Researcher: The surface this antibody Fv covers is made of helices and neighbouring loops, with small alanines lying among charged and polar side chains. It belongs to a bacterial microcompartment domain-containing protein from a Poribacteria bacterium.

The target sequence is: MPIRVEIINAPTEGTIRRLCRRMRFSDQREREEILSRRWGAVALIQGQVAEIFAAADRAEKAADVVIHEIVGACPQHVVVMAIFGDTAAVQAAVQAALEEGR

The starting binder is: VH: QVQLVQSGAEVKKPGSSVKVSCKASGGSIRTFKTSWVRQAPGQGLEWMGWIRPKYGYTNYAQKFQGRVIITADESSNTAYMELNSLKSEDTAVYYCAKLELPSAYTPPNSPSGAFDIWGQGTMVTVSS VL: DIVLTQTPLSLPVSLGDQASISCRSSQSIPPSNLLNTFHWYLQKPGQSPKLLIYKISNRESGVPDRFSGSGSGTDFTLKISRVEAEDLGVYFCSQIYILKSATFGAGTKLELK

Computed backbone of the complex, before any changes:
Amino acid sequence: MPIRVEIINAPTEGTIRRLCRRMRFSDQREREEILSRRWGAVALIQGQVAEIFAAADRAEKAADVVIHEIVGACPQHVVVMAIFGDTAAVQAAVQAALEEGR
Amino acid sequence: QVQLVQSGAEVKKPGSSVKVSCKASGGSIRTFKTSWVRQAPGQGLEWMGWIRPKYGYTNYAQKFQGRVIITADESSNTAYMELNSLKSEDTAVYYCAKLELPSAYTPPNSPSGAFDIWGQGTMVTVSS
Amino acid sequence: DIVLTQTPLSLPVSLGDQASISCRSSQSIPPSNLLNTFHWYLQKPGQSPKLLIYKISNRESGVPDRFSGSGSGTDFTLKISRVEAEDLGVYFCSQIYILKSATFGAGTKLELK
């Protein structure tokens, strides 16, 4: 099953708050980082657990982005990660996420 | 504007180690990759590896795997390259260079993805 | 691993000549690839390398417009329309894959006849 990608340019505050409600943070500073910055874009990547964790690792290596898992009722081990950053950073991160096993 | 200043020239014996420093100013080493490139006398450029401190991400060229250790100290804004088990063939000028990643702080028409700023180089001579 | 083959290795010129340096990559570089990019550097005698052209055709700040880069796929070219004394030195092509590694061509020495 291919990784599904949706890119939201200039996300609204409402979009950020709704995404934030579906994240688990290690501490309050992580949450404040997401809510306090004006993000150029947010990409959502969706796929199977093994694929998505590997894709997120590549994305973090390729660009200056912040990545959080979107938690919810996910059937059959489907995982969603949100990639926050400036527009150029998110584009590079998504390209890295979509590269197969390298 | 970022600037990279390297430690001074060193003379080493075969079998020993060298550790070259690269201090950044005008920007944080956390935000970019610091790469190490060497040049033997009369030869071309040879990439050795890089570090991105933010995620502890390092990559080494296969030729140097096991002999090179690249580290960074964010508090001193300094990257380091250590080369172990030195041989005479390791006589070279060692450069550090900045590799900018796409980020909010990168101008749209920037040279992200290239080595845009280089240190002055550190001559390491390995001789008996 | 990607291999870059530069030609020629030595390029003797007279001042005012047009110069052309070629670099061939062992792997194709799609223009849309944001992670795997191609660049040119100039190293003048006794100096560190300096970025000249990034992402195939973009001149770095302070680089005169007599320098132009072009190419696609596996074949890349740097041209100097009128060589000046300050252009002498060694030109390196480079391909940088940000997730893995960097590589350089062997260099082309631009020198006076």
């Amino acid at each position: 099953m291919p990784i599904r990608v949706e890119i939201i340019n200039a996300p609204t505050e409402g979009t950020i708050r709704r995404l934030c409600r579906r994240m688990r943070f290690s501490d309050q500073r992580e949450r404040e980082e997401i809510l306090s910055r004006r993000w150029g874009a947010v990409a959502l990547i969706q796929g199977q657990v093994a694929e998505i964790f590997a894709a997120a690792d590549r994305a973090e290596k390729a660009a200056d982005v912040v990545i959080h898992e979107i938690v919810g009722a996910c059937p059959q081990h489907v995982v969603v990660m949100a990639i926050f950053g400036d527009t150029a950073a998110v584009q590079a991160a998504v390209q890295a996420a979509l590269e197969e096993g390298r | 504007q970022v600037q990279l200043v390297q430690s001074g020239a060193e003379v080493k014996k075969p079998g020993s180690s060298v550790k070259v420093s690269c201090k950044a100013s005008g920007g944080s080493i956390r935000t970019f990759k610091t790469s190490w490139v060497r040049q033997a006398p009369g030869q071309g450029l040879e990439w050795m590896g890089w570090i991105r401190p933010k995620y502890g991400y390092t990559n080494y060229a296969q030729k140097f795997q096991g002999r090179v250790i690249i580290t960074a100290d964010e508090s001193s804004n300094t990257a380091y390259m250590e080369l172990n088990s030195l041989k005479s063939e390791d006589t070279a000028v060692y450069y550090c260079a900045k590799l900018e990643l796409p980020s909010a702080y990168t101008p749209p028409n920037s040279p992200s993805g290239a080595f845009d700023i280089w240190g002055q180089g550190t001559m390491v001579t390995v001789s008996s | 691993d990607i291999v870059l083959t530069q030609t020629p290795l030595s390029l003797p010129v007279s001042l005012g000549d047009q110069a052309s340096i070629s670099c061939r990559s062992s792997q194709s570089i799609p223009p849309s690839n944001l992670l795997n990019t191609f660049h040119w550097y100039l190293q003048k005698p006794g100096q560190s390398p300096k970025l000249l052209i990034y992402k195939i055709s973009n001149r770095e700040s302070g680089v005169p417009d007599r320098f132009s880069g072009s190419g696609s796929g596996t074949d890349f070219t740097l041209k100097i329309s009128r060589v000046e004394a300050e252009d002498l030195g060694v030109y390196f092509c480079s391909q940088i894959y940000i997730l893995k590694s960097a590589t350089f061509g062997a260099g082309t020495k631009l020198e006076l006849k």

Modeller: Every structure here is computed, and every gain, loss or tie is an estimate rather than a measurement. Numbering is sequential along each chain. Binder residues are marked VH or VL, and the rest are the target's. Each design is compared with the parent sequence, meaning the best so far.

Researcher: How does VH p.Pro102Tyr stack up against the parent sequence?

Modeller: Roughly level in predicted binding. In CDR-H3, the proline makes a backbone-to-backbone hydrogen bond with target Asp64 and rests on Ala89 and Ala92. Tyrosine keeps these and reaches Ala88, while VL Leu35 gains contact with Glu99. The larger ring seems to fit without adding much.

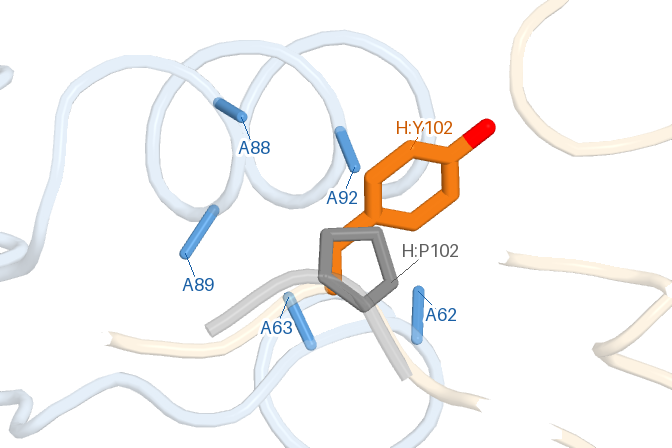
VH p.Pro102Tyr near target Ala88, Ala89 and Ala92, with the old side chain gray, the new one orange and target residues blue. In every panel, a dashed line is a polar contact in that particular model; the discussion ignores those that don't recur across predictions.

Researcher: What's the verdict on VL p.Ser32Asp?

Modeller: Neutral, with predicted binding about unchanged. This CDR-L1 serine hydrogen-bonds through its backbone to target Gln95, whereas aspartate only grazes that residue. The bond appears dispensable.

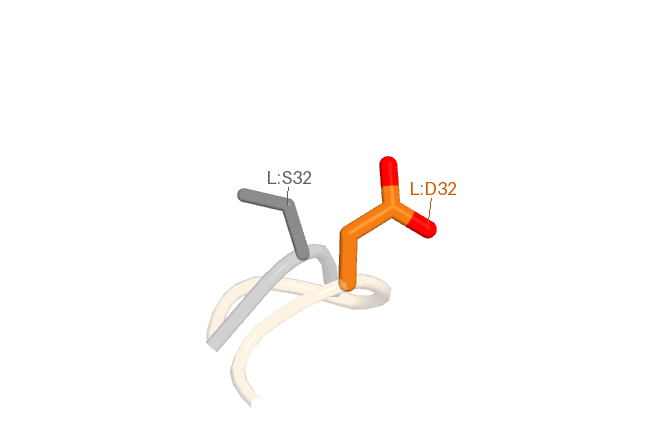
VL p.Ser32Asp, with no target residue close enough to be drawn.

Researcher: Is VH p.Tyr57Leu with VL p.Ser32Asn/p.Asn33Val/p.Leu35Trp harmful or helpful to the complex?

Modeller: Very harmful, by prediction. In the parent sequence, VH Tyr57 in CDR-H2 lies against target Lys61. VL Ser32 bonds to Gln95, VL Asn33 skims Gln95 and Glu99, and VL Leu35 covers Ala92, Gln95 and Ala96. The variant has no reliable placement on the target. Tryptophan might crowd the helix, but no single mutation can be blamed.

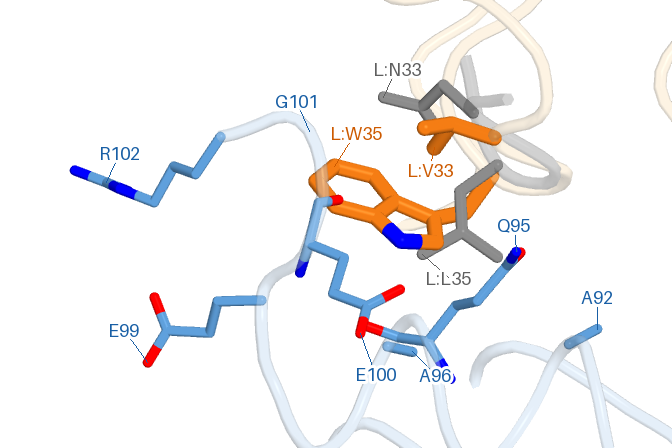
VL p.Asn33Val/p.Leu35Trp with target Ala92, Gln95, Ala96 and Glu99.

Researcher: What happens to binding with VL p.Leu99Phe?

Modeller: It is predicted to go down. This CDR-L3 leucine nestles among target Arg58, Lys61, Ala62 and Ala96. With phenylalanine the binding geometry becomes uncertain, so I can only infer that a rigid ring suits this spot poorly.

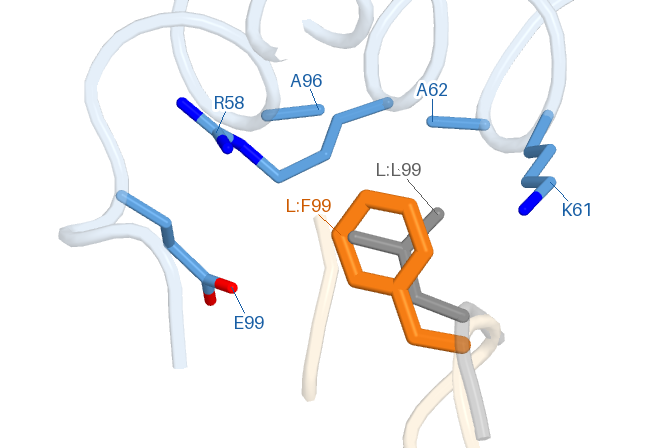
VL p.Leu99Phe with target Arg58, Lys61, Ala62 and Ala96.

Researcher: Would ordering VH p.Ala104His give me a better binder?

Modeller: No, an equivalent one is expected. The CDR-H3 alanine sits against target Asp86, while histidine only brushes Arg37, Arg38, Asp64 and Asp86. VL Leu35 also picks up Glu99. Histidine seems tolerated at this charged edge without finding a firm partner.

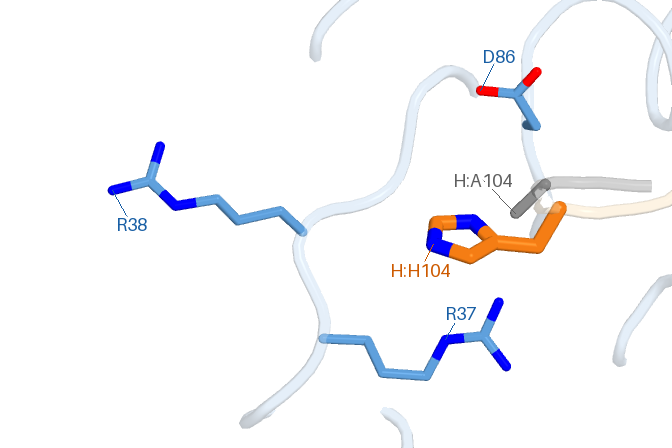
VH p.Ala104His with target Arg37, Arg38 and Asp86.

Researcher: How does VH p.Tyr55Asn with VL p.Tyr97Gln/p.Ile98Arg/p.Leu99Phe compare?

Modeller: Far behind in predicted binding. The mutations replace VH Tyr55 on target Glu60, VL Tyr97 hydrogen-bonded to Glu99, VL Ile98 on Ala62, and the neighbouring leucine. No dependable pose emerges. The phenylalanine is unfavourable alone and may contribute, but the other effects can't be separated.

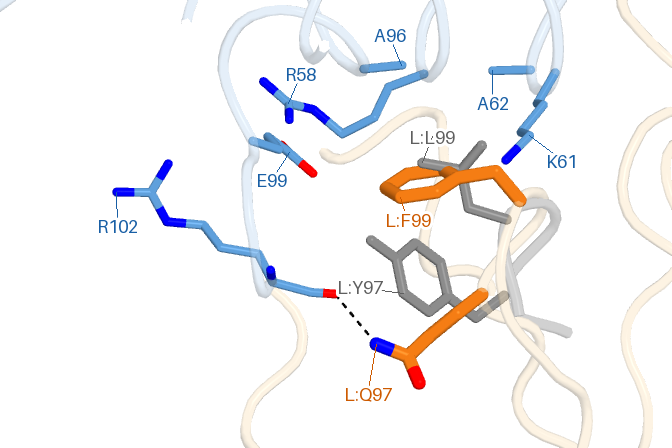
VL p.Tyr97Gln/p.Leu99Phe with target Arg58, Lys61, Ala62, Ala96 and Glu99.

Researcher: What's the verdict on VL p.Tyr97His?

Modeller: Favourable: predicted binding improves, and this becomes the parent sequence. The CDR-L3 tyrosine both presses against target Glu99 and hydrogen-bonds to it. Histidine keeps just the bond, and VL Leu35 loses contact with Ala92. A smaller polar ring may suit the carboxylate better, though the contacts alone don't explain the gain.

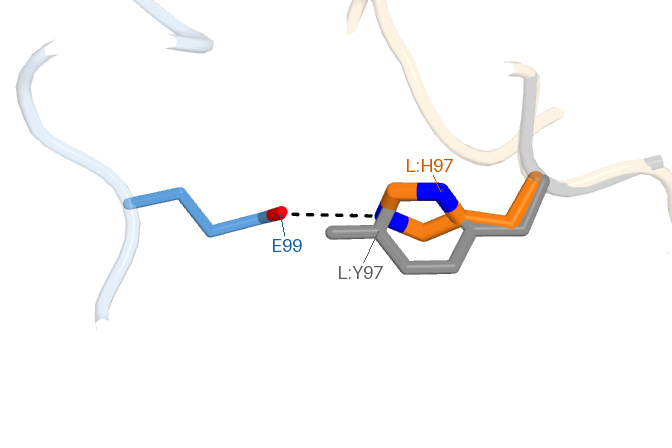
VL p.Tyr97His with target Glu99.

Researcher: Does VH p.Tyr55Thr/p.Ser103Glu with VL p.Leu99Ala help or harm?

Modeller: It is predicted to harm. VH Thr55 still meets target Glu60, VL Ala99 still meets Lys61 and Ala62, and VH Glu103, like the serine, makes only glancing contact. The hydrogen bond to Gln95 passes from VL Ser32 to VL Asn33, and VL Leu35 regains Ala92. Smaller side chains may bury less surface, or the glutamate may be repelled by Asp64 and Asp86.

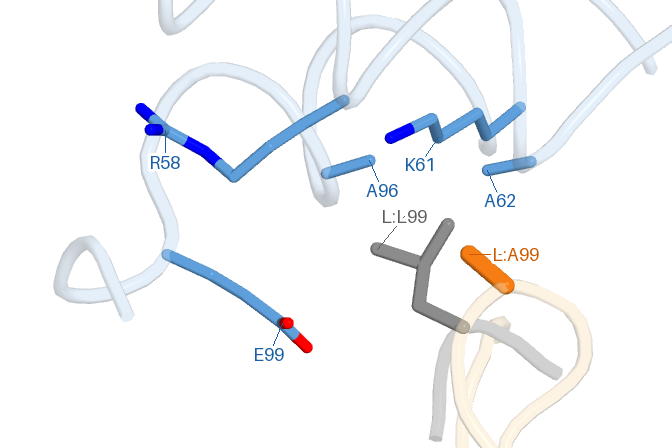
VL p.Leu99Ala with target Arg58, Lys61 and Ala62.

Researcher: What happens to binding with VH p.Tyr55Phe/p.Leu101Ile/p.Pro102Tyr/p.Thr106Ser?

Modeller: It is expected to rise, and all these mutations carry forward. VH Phe55 stays on target Glu60, so that contact needs no hydroxyl. In this parent sequence VH Pro102 rests only on Ala92, whereas tyrosine spans Ala63, Ala88, Ala89 and Ala92 and makes the backbone bond to Asp64. VH position 101 stays in light contact, VH position 106 has no steady partner, and VH Lys33 gains a bond to the Lys61 backbone. Wider alanine coverage may help, but the tyrosine alone was neutral earlier, so credit belongs to the group.

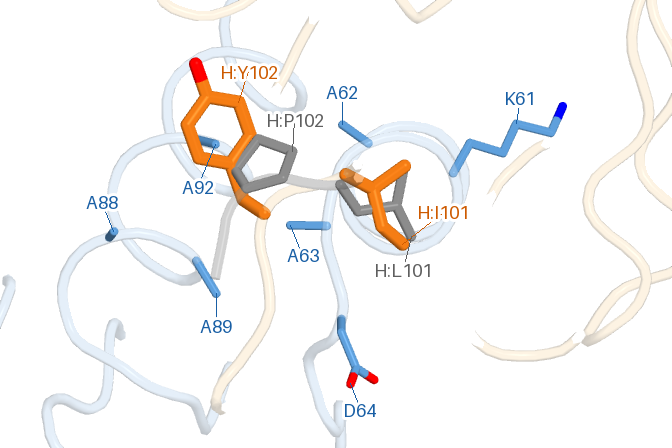
VH p.Leu101Ile/p.Pro102Tyr with target Ala63, Asp64, Ala88, Ala89 and Ala92.

Researcher: Would ordering VH p.Phe32Tyr/p.Gly56Asp with VL p.Leu99Met get me a better binder?

Modeller: Yes, a better predicted binder, and the new parent sequence. Neither VH position, in CDR-H1 and CDR-H2 respectively, holds steady contact before or after. VL Met99 touches target Arg58, Lys61 and Ala62, as leucine does. VH Arg52 takes over the Lys61 backbone bond from VH Lys33, VL Leu35 recovers Ala92, and VH Tyr102 leaves Ala63. These shifts don't single out a cause.

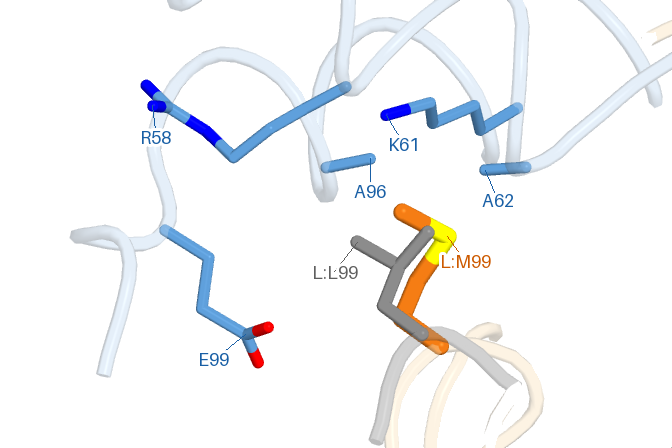
VL p.Leu99Met with target Arg58, Lys61 and Ala62.

Researcher: How does VL p.Met99Leu stack up?

Modeller: Behind the parent sequence in predicted binding. Leucine keeps target Lys61 and Ala62 but loses Arg58, while VH Tyr102 regains Ala63. This reversal isolates methionine as useful here. Its flexible, unbranched chain may settle better along the hydrocarbon stems of arginine and lysine.

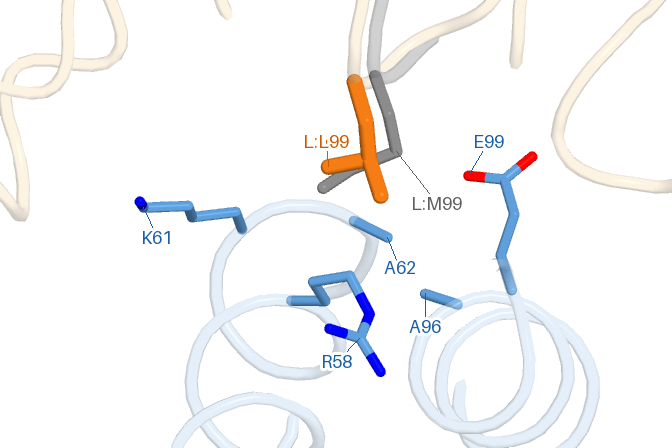
VL p.Met99Leu with target Arg58, Lys61 and Ala62.

Researcher: What's the verdict on VL p.Leu35Phe/p.His97Tyr/p.Lys100His?

Modeller: Strongly unfavourable, with much weaker predicted binding. In the parent sequence, VL Leu35 covers target Ala92, Gln95 and Ala96, VL His97 bonds to Glu99, and VL Lys100 grazes it. The variant can't be placed with confidence. It undoes the helpful histidine, removes a positive charge near Glu99 and adds bulk against the helix, any of which could matter.

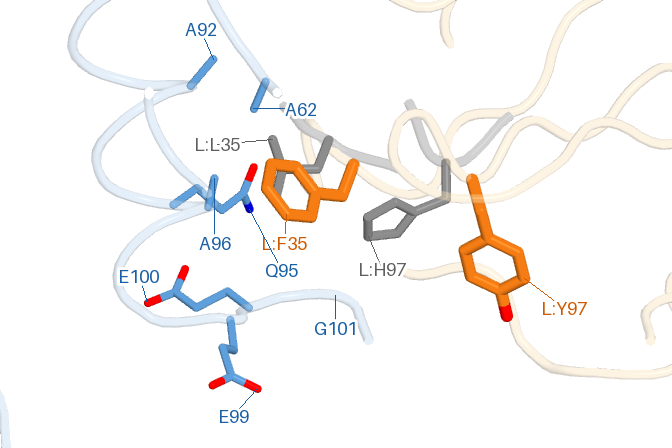
VL p.Leu35Phe/p.His97Tyr with target Ala92, Gln95, Ala96 and Glu99.

Researcher: Is VH p.Tyr57Phe/p.Tyr102Arg with VL p.Ser32Thr/p.Leu34Trp harmful or helpful?

Modeller: The prediction is severe harm. VH Phe57 keeps target Lys61, and VH Arg102 keeps the Asp64 backbone bond but loses Ala92. VL Trp34 shifts the leucine's packing from Gln95 toward Ala88, and VL Asn33 replaces VL position 32 in bonding to Gln95. The salt bridge from VH Lys54 to Asp64 disappears. Charge and bulk over the alanines are plausible causes, though neither is isolated.

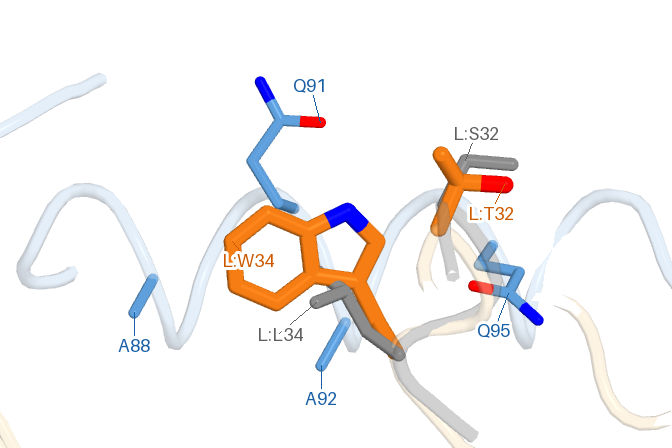
VL p.Ser32Thr/p.Leu34Trp with target Ala88, Gln91, Ala92 and Gln95.

Researcher: What does VL p.Leu34Glu do to binding?

Modeller: Predicted binding falls sharply. This CDR-L1 leucine lies across target Gln91, Ala92 and Gln95. Glutamate keeps the backbone bond to Gln95 but loses Gln91. The VH Lys54 salt bridge and the VL Ile98 contact with Ala62 also go, despite new contacts from VH Phe55 to Lys61 and VL Leu35 to Glu99. Burying a charge against alanine is probably costly and may unsettle the wider interface.

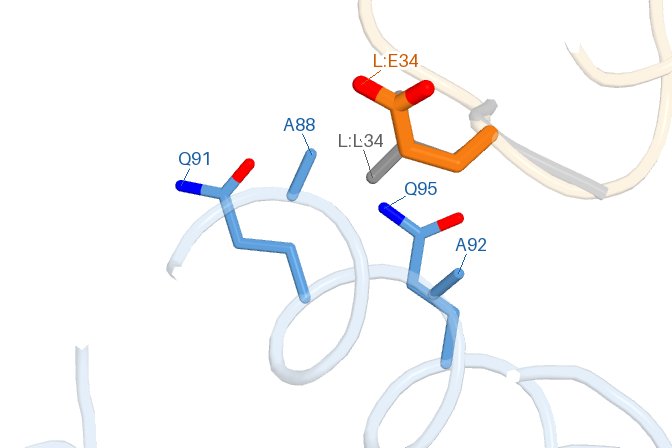
VL p.Leu34Glu with target Gln91, Ala92 and Gln95.

Researcher: Would ordering VH p.Tyr57Ala with VL p.Leu34Met/p.Leu35His/p.Ile98Val give me a better binder?

Modeller: No, a far worse one is expected. VH Ala57 still touches target Lys61, VL Met34 keeps the leucine's contacts, and VL His35 adds a hydrogen bond to the Ala92 backbone. VL Val98 loses Ala62, however, and VL Met99 trades Lys61 for Ala96. VH Ile101 gains Ala63, and VL Asn33 bonds to Glu99. The new bonds apparently can't offset thinner nonpolar packing, though the blame can't be divided.

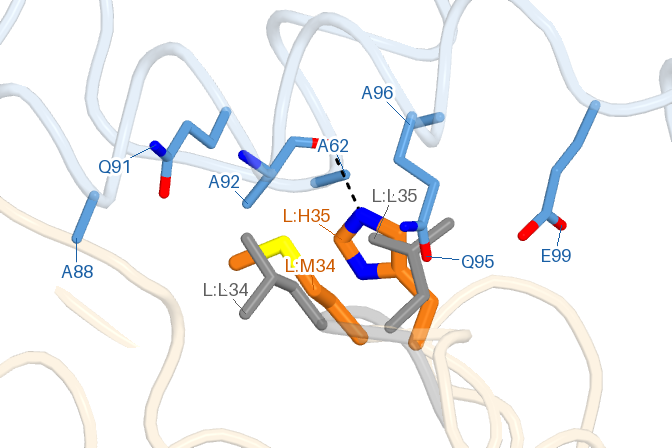
VL p.Leu34Met/p.Leu35His with target Gln91, Ala92, Gln95 and Ala96.

Researcher: Which design is best overall?

Modeller: The one carrying VH p.Phe32Tyr/p.Tyr55Phe/p.Gly56Asp/p.Leu101Ile/p.Pro102Tyr/p.Thr106Ser and VL p.Tyr97His/p.Leu99Met. Its predicted binding is far better than the starting design's, with moderate confidence in the interface.

Its sequence is: VH: QVQLVQSGAEVKKPGSSVKVSCKASGGSIRTYKTSWVRQAPGQGLEWMGWIRPKFDYTNYAQKFQGRVIITADESSNTAYMELNSLKSEDTAVYYCAKLEIYSAYSPPNSPSGAFDIWGQGTMVTVSS VL: DIVLTQTPLSLPVSLGDQASISCRSSQSIPPSNLLNTFHWYLQKPGQSPKLLIYKISNRESGVPDRFSGSGSGTDFTLKISRVEAEDLGVYFCSQIHIMKSATFGAGTKLELK

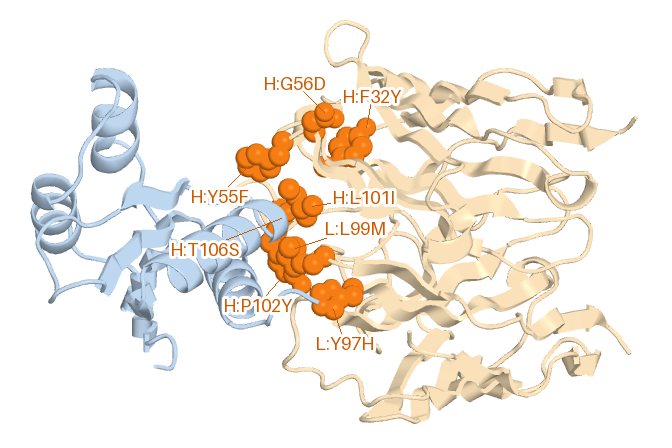
The final complex, with the target pale blue, the binder pale orange and side chains that differ from the start as orange spheres.

Researcher: So what does this target want from a binder?

Modeller: The predictions favour nonpolar cover for the alanine-rich helix, with polar partners around it. That means leucines at VL 34 and 35, and room for tyrosine at VH 102, whose backbone bonds to Asp64. Along Arg58 to Ala62, they favour flexible methionine at VL 99, and the best design keeps isoleucine at VL 98 and aromatic rings at VH 55 and 57. VH Arg52 bonds to the target backbone, VH Lys54 pairs with Asp64, and histidine beats tyrosine at VL 97, facing Glu99.

The clearest things to avoid are glutamate at VL 34 and phenylalanine at VL 99. Rings at VL 34 or 35 and arginine at VH 102 are also suspect, but appear only alongside other mutations.